# Interface changes in a minibinder against a Bacteroidota galectin domain-containing protein

The target was a galectin domain-containing protein from Bacteroidota, or possibly one domain of it. Its site comprised strands and adjoining loops bearing aromatic, aliphatic and charged side chains.

Target sequence: MIEGEKYTEDVKTYFNYLITEFGFRMSNEKIRCNAFYDLQYSDGNRIVSVSYENIEDYLQVIVYMLQNGKLPDYDDKTKTLHLNRLNAQVMSIIDRNEIGLNNEFIVKFNPKLEIEKQWLKSAKELRLCLKHFKEIQ

Starting binder sequence: QEKLSEEESERFVAFFKHLIELYENRPSSAVRLFEEFLEENGGTLVDRMPYKVKSYYYRFLNLYEHYLQSQ

The two are predicted to dock like this:
């Protein structure tokens, strides 16, 4: 079980590139007991949701494409973009050298827990997807 | 205020997991079932939930709040 303060600290650290590289800012933070957490970032056109459920140890990363400032329908496959689909799309078009360069992203962090390594991996994957976002959307 | 029994808790966990899965492709259907559930169970339901039930409840509540913001 991961406490909300630890989750928040780690996600803000690993996903800080959303702010510094892509012009996002934190737009919402939900900490519901020690059970479910969701941190959201917005750039005015998109929302990145980084959510975690403590029972199944499951991190979910979703990019929502806003329509006139509104969230899209969750089942809209063109506007509700799950990380695993984005990652599959970017991996079909990118240069292998770029994968290697993006892997250097994680060298500057020192996660101690196996779950933190999984969170960092998701952050790394999203970073590459965002760099190529126009090409895969 | 009585906590949910073990049997009730298992049923609620199964129900919320079903709602989470259903929401993926049929969000309005999942929301309708959730609203019916809330109507049947009243306003103090969360206080009766053990931690495991709360975890799945909050996971779906987050999707429900998304639904409301997408309307």
């Amino acid at each position: 079980m991961i406490e909300g303060e630890k989750y928040t600290e780690d996600v803000k650290t690993y996903f800080n590139y959303l702010i510094t590289e892509f012009g996002f800012r934190m737009s919402n933070e939900k900490i519901r007991c020690n059970a479910f957490y969701d941190l959201q970032y917005s750039d005015g056109n998109r929302i990145v949701s980084v959510s975690y459920e403590n029972i199944e140890d499951y991190l979910q990363v979703i990019v929502y494409m806003l329509q006139n400032g509104k969230l899209p329908d969750y089942d809209d496959k063109t506007k509700t973009l799950h990380l695993n689909r984005l990652n599959a799309q970017v991996m079909s078009i990118i240069d292998r050298n770029e994968i290697g360069l993006n892997n250097e992203f994680i060298v500057k962090f020192n996660p101690k827990l196996e779950i933190e390594k999984q969170w960092l991996k998701s952050a790394k994957e999203l970073r590459l997807c965002l760099k190529h976002f126009k090409e895969i959307q | 205020q009585e906590k949910l029994s073990e049997e009730e808790s298992e049923r609620f966990v199964a129900f919320f997991k079903h709602l989470i899965e259903l929401y993926e492709n049929r969000p309005s259907s999942a929301v309708r079932l959730f609203e019916e559930f809330l109507e049947e169970n009243g306003g103090t339901l969360v206080d009766r939930m053990p931690y495991k039930v709360k975890s799945y409840y909050y996971r779906f509540l987050n999707l429900y709040e998304h639904y409301l913001q997408s309307q």

The 71-residue binder met this site mainly through helix 4. All structures and binding effects described here, however plausible, were predicted rather than measured. Each variant was made from and compared with the parent, the best design at that point. Residues belong to the binder unless assigned to the target.

## The N-terminal part of helix 4

The first variant, E24R/S55E, changed a helix 1 glutamate at the fringe of the interface and a helix 4 serine that hydrogen-bonded to the target's A35 backbone and touched its I55. The modelled interface deteriorated. R24 remained peripheral, while E55 lost the A35 bond and, despite new backbone bonds, lay close to target E53 and E56. Repulsion between these acids was a plausible cause.

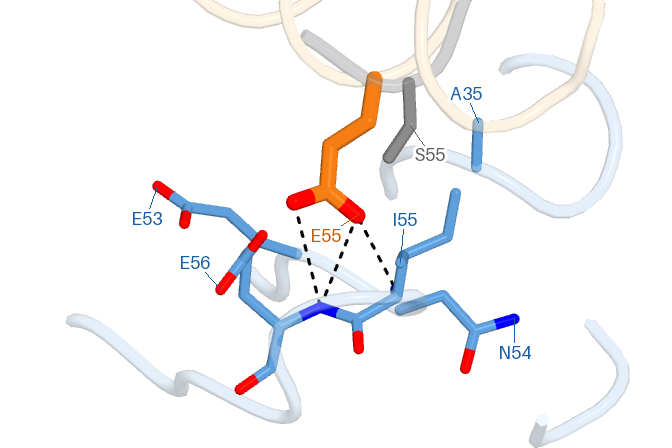
S55E is shown with target A35, E53, I55 and E56, with the old side chain in gray, the new one in orange and target residues in blue. The close-ups each come from a single predicted structure, whose polar contacts are dashed; some don't hold up in repeat predictions, and the text doesn't count them.

Y51L replaced a tyrosine that lay against target N34, A35 and I55 and hydrogen-bonded to the N34 backbone. Predicted binding was essentially unchanged, and the parent was kept. Leucine preserved the packing and added target M1, suggesting that the hydrogen bond was dispensable.

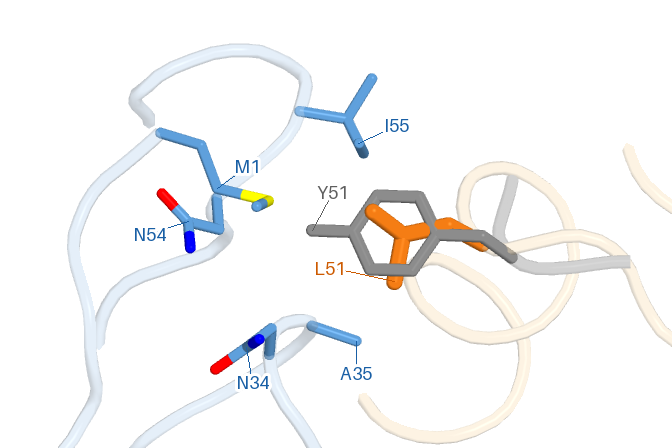
Y51L is shown beside target M1, N34, A35 and I55.

In Y56H/E65Q, the original tyrosine touched target I55 and hydrogen-bonded to target E56, while the glutamate formed salt bridges with target K30 and R32. By the model, this variant was less likely to bind. H56 retained only the I55 contact, and Q65 reduced the salt bridges to hydrogen bonds. Either loss could have been responsible.

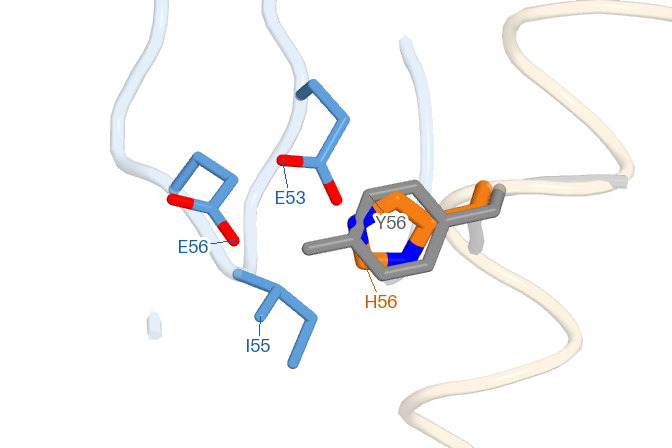
Y56H is shown near target E53, I55 and E56.

Y56H/Q71Y paired the same histidine with a change at the terminal residue, which made a backbone hydrogen bond to target K70. Together they were expected to hurt severely. The binder could not be placed reliably, so no contacts were available to explain the result.

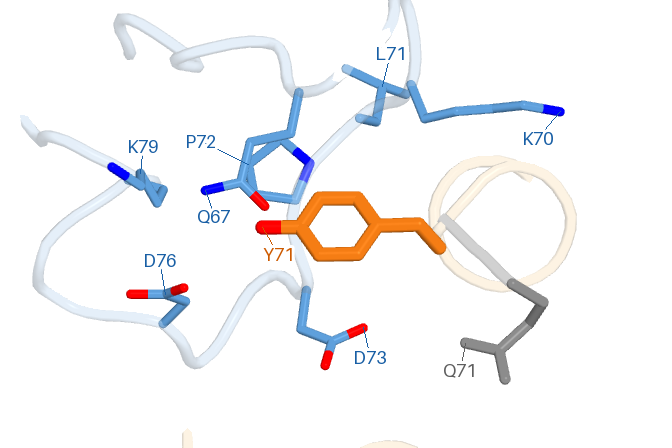
Q71Y is shown with target K70, L71, P72 and D73.

Y51D/R59K altered the tyrosine beside target N34 and A35 and an arginine resting on target F36. Binding became less likely in the model. K59 still reached F36, but D51 only grazed the target, and N62 lost its bond to target D38. Aspartate was probably too short and polar to pack as tyrosine and leucine had.

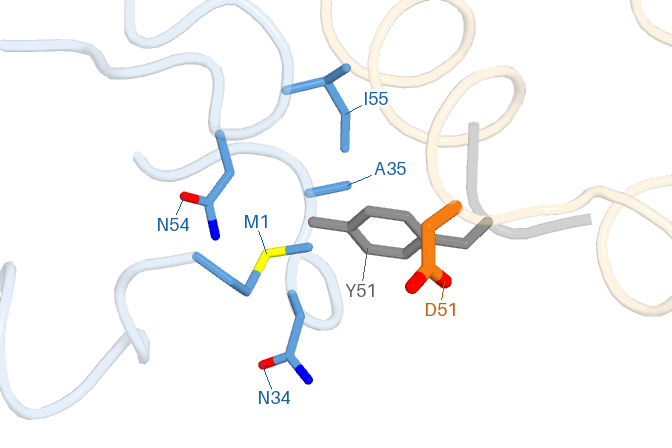
Y51D is shown beside target M1, N34, A35 and I55.

## The middle and C-terminal part of helix 4

N62T/S70R replaced an asparagine that touched target F36 and hydrogen-bonded to target K30 and D38, along with a serine lying against target L71. The pair was expected to hurt. T62 kept F36 but bonded to target R32 instead, and R70 exchanged L71 for a salt bridge with target D73. The new interactions apparently did not repay those lost.

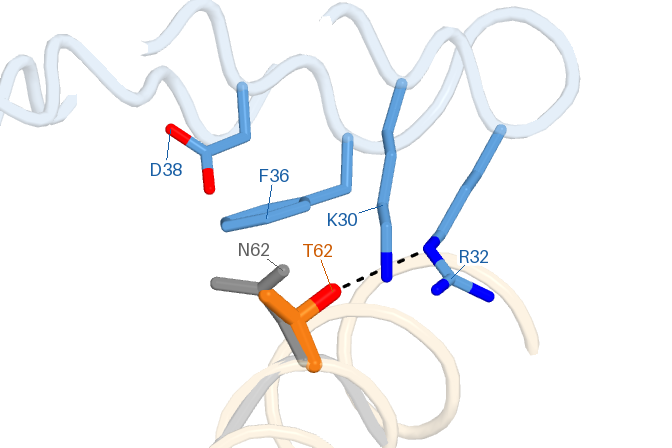
N62T is shown among target K30, R32, F36 and D38.

L63V/S70R repeated the change beside target L71 and shortened a leucine that contacted target Y74. The modelled interface deteriorated sharply, leaving no dependable arrangement of the complex. Valine's shorter reach and poorer fit to a helix may have contributed, but contacts could not confirm this.

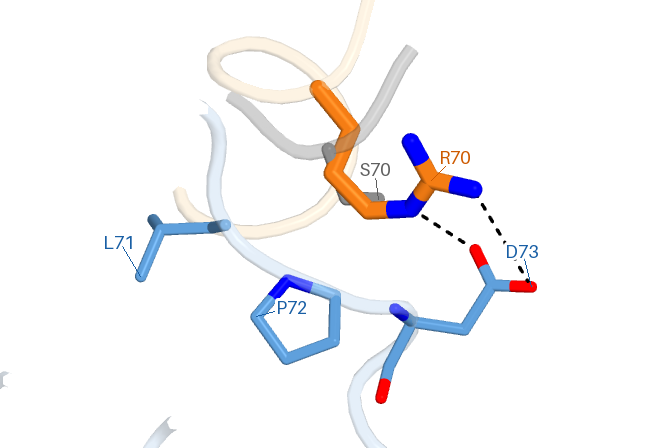
S70R is shown near target L71, P72 and D73.

Y56N/Q69V changed the tyrosine on target I55 and E56 and a glutamine on target L71. The model rated this variant less likely to bind. V69 maintained its contact, whereas N56 made no consistent one. As with histidine, the smaller residue seemed unable to replace the tyrosine's hold on target E56.

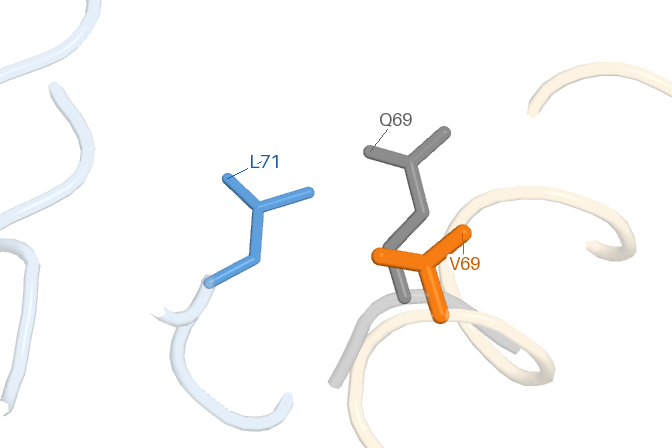
Q69V is shown next to target L71.

Y23F/N62H removed the hydroxyl from a helix 1 tyrosine touching target Y74 and replaced the asparagine bonded to target K30 and D38. The modelled interface improved, and this variant became the parent. F23 still touched Y74, while H62 gave up the hydrogen bonds and lay against target F36 and D38. Its ring may have covered the strands better, although this variant did not separate the changes.

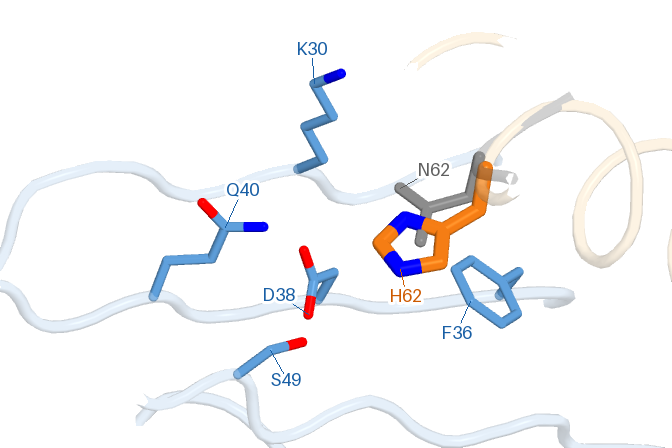
N62H is shown with target K30, F36 and D38.

L63R placed a charged side chain where leucine had contacted target Y74. This change was expected to hurt. Arginine formed a hydrogen bond to target Q60 but left Y74, suggesting that the polar contact was a poor substitute for packing against the ring.

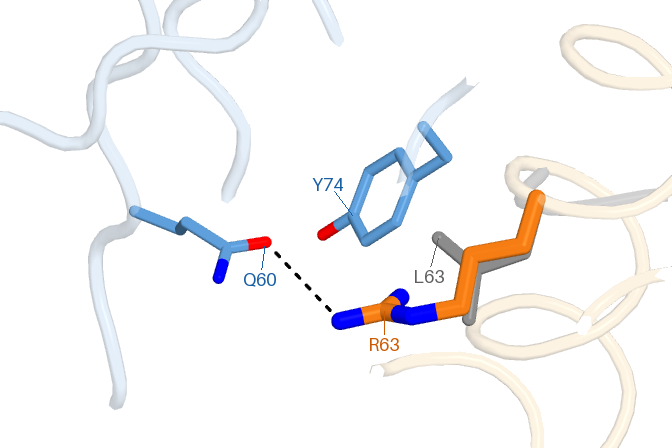
L63R is shown with target Q60 and Y74.

Y51L/L63Y revisited the tyrosine on target M1, N34, A35 and I55 and the leucine on target Y74. The variant was more likely to bind, by the model, and both changes were carried forward. L51 touched target M1, N34 and A35, while Y63 kept Y74 and also hydrogen-bonded to target Q60, combining what leucine and arginine had each offered. Since Y51L alone had been neutral in the earlier parent, L63Y was the likelier source of the gain.

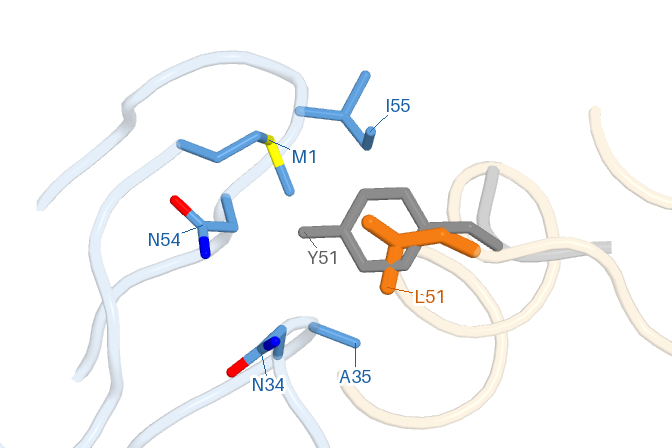
Y51L is shown among target M1, N34, A35 and I55.

H66F/Q71Y replaced a histidine that nestled among target Y64, L71 and Y74 and bonded to the target's P72 backbone, together with the glutamine at target K70. A large deterioration of the modelled interface followed. F66 lost Y74 and the backbone bond, which its side chain could not donate, and Y71 lost K70 and merely brushed target D73. The lost hydrogen bonds may have anchored this end of the binder.

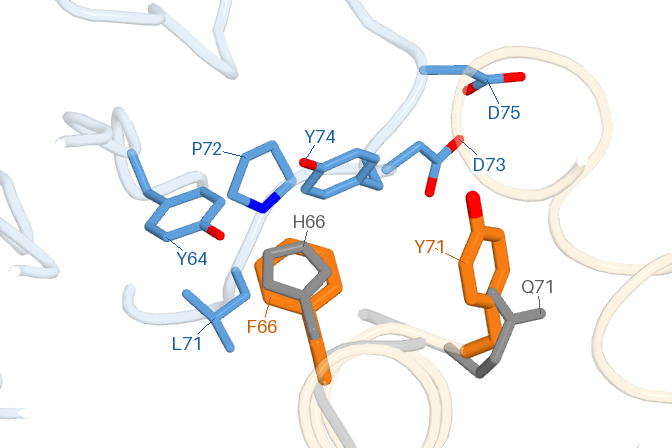
H66F and Q71Y are shown with target Y64, L71, P72, D73 and Y74.

H62D/Q69E introduced acids in place of the histidine on target F36 and D38 and the glutamine on target L71. By the model, binding became far less likely. E69 still touched L71, and D62 gained a salt bridge with target K30 but sat close to target D38. Repulsion there plausibly outweighed the attraction.

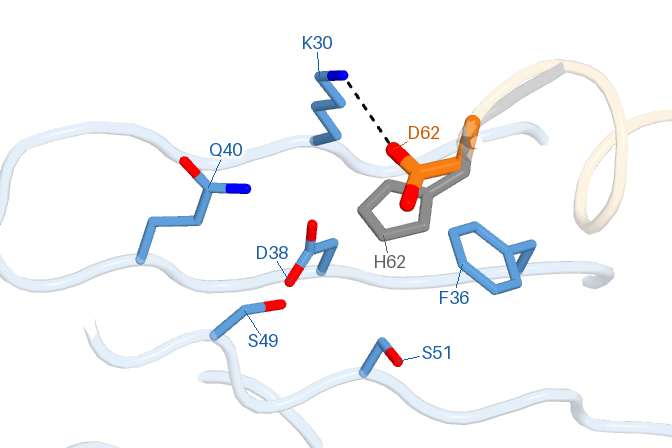
H62D is shown beside target K30, F36 and D38.

Y58N/H66N exchanged two rings for small amides: the tyrosine on target R32 and F36, and the histidine contacting target Y64, L71, P72 and Y74. These changes were expected to hurt greatly. No trustworthy placement emerged, so loss of ring packing remained only a possible explanation.

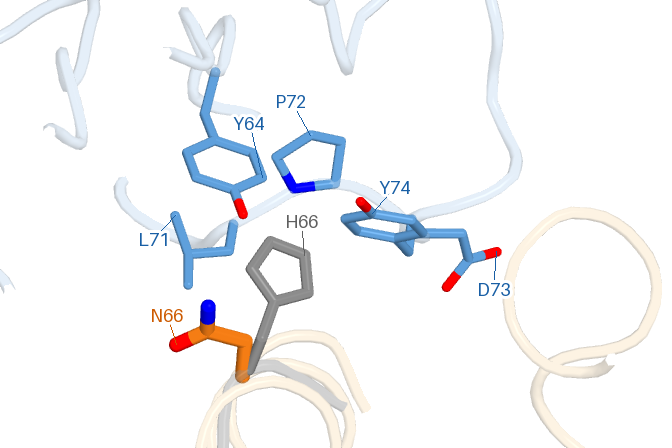
H66N is shown among target Y64, L71, P72 and Y74.

## The rim and the target's basic patch

L51M/L61K changed the leucine on target M1, N34 and A35 and another helix 4 leucine that scarcely reached target R32. The modelled interface deteriorated. M51 lost the M1 contact, and K61 brought a positive charge close to R32. Repulsion was a likely contributor, though reduced packing could also have mattered.

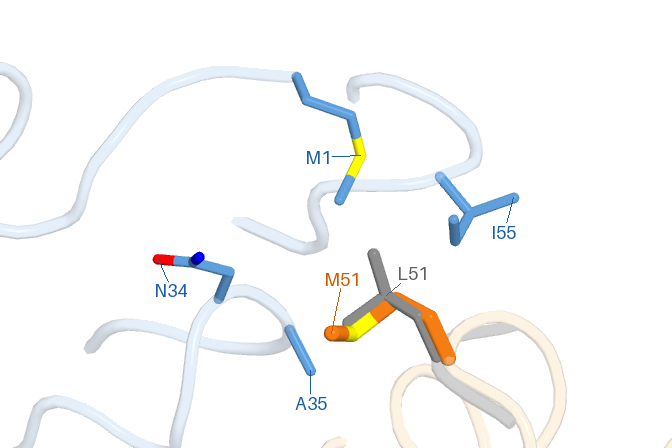
L51M is shown near target M1, N34 and A35.

F23Y restored the hydroxyl to the helix 1 ring beside target Y74. It was expected neither to help nor to hurt, and F23 was retained. Tyrosine made the same contact, which pointed to N62H as the source of the earlier Y23F/N62H gain.

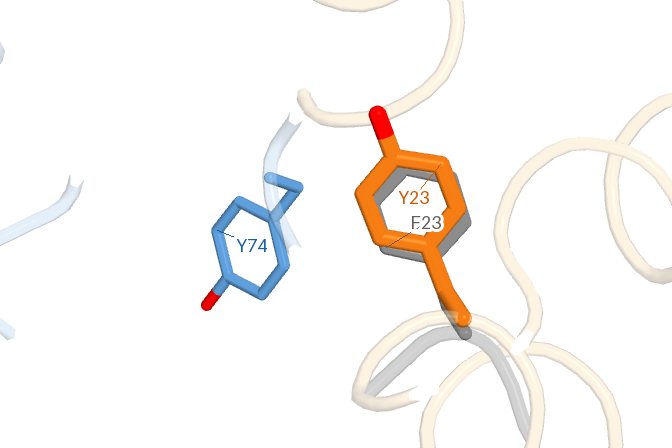
F23Y is shown next to target Y74.

L61E put an acid in place of the leucine at the edge of target R32. The modelled interface improved, making this variant the parent. E61 formed a salt bridge with R32, and H62 gained a hydrogen bond to target K30. Charge complementarity was the probable reason, consistent with the opposite result for the variant carrying K61.

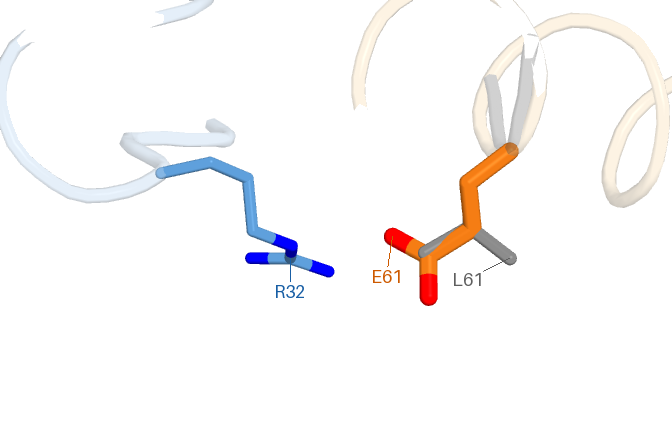
L61E is shown beside target R32.

H62R/E65M replaced the histidine on target K30, F36 and D38 and the glutamate paired with target K30 and R32. The model found this variant much less likely to bind and gave it no reliable position on the target. Adding a cation and removing an acid beside these basic residues was plausibly unfavorable, though there were no contacts to check.

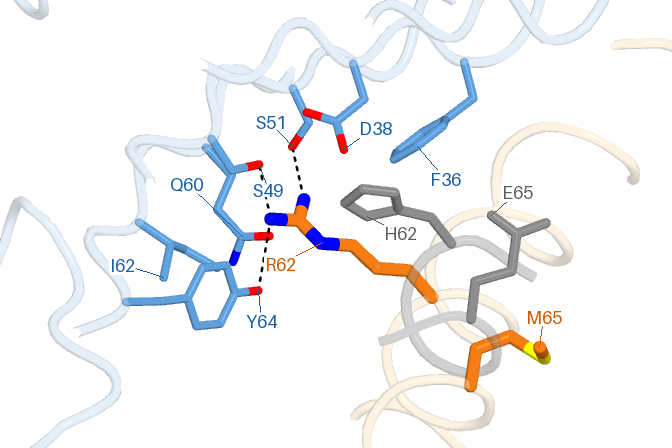
H62R and E65M are shown with target F36, D38, Q60 and Y64.

## The interface as a whole

The best design carried Y23F/Y51L/L61E/N62H/L63Y. By the model, it was far more likely to bind than the starting design, and its interface was predicted with confidence.

Final binder sequence: QEKLSEEESERFVAFFKHLIELFENRPSSAVRLFEEFLEENGGTLVDRMPLKVKSYYYRFEHYYEHYLQSQ

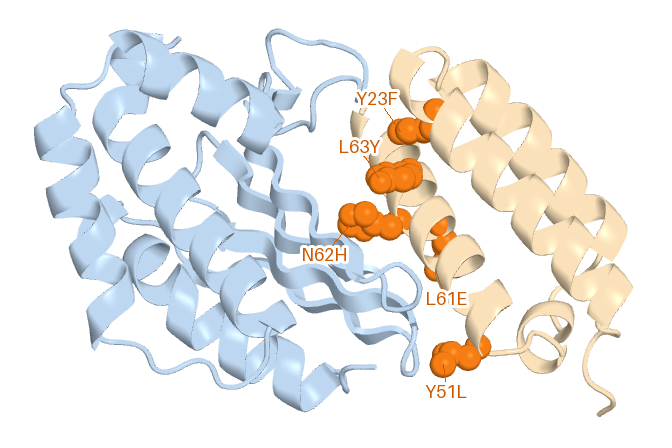
The final complex is shown with the target in pale blue, the binder in pale orange and side chains that differ from the start as orange spheres.

The predictions favored a helix that matched the target's local charges and laid rings across its surface. Glutamates at 61 and 65 faced the basic patch of target K30 and R32, and histidine at 62 covered target F36 and D38. Tyrosine at 63 combined packing on target Y74 with a bond to target Q60. Position 51 accepted leucine or tyrosine, and position 23 either aromatic residue tried. Keeping the small S55 and the rings of Y56, Y58 and H66 was also favored, although that evidence came only from paired changes.

The predictions disfavored arginine at 63, which traded packing for a polar contact. With the same caution about paired changes, they also argued against acids at 55 or 62 near target carboxylates, lysine at 61 or arginine at 62 near the basic patch, a neutral residue at 65, aspartate at 51, and bulky replacements at 70 and 71.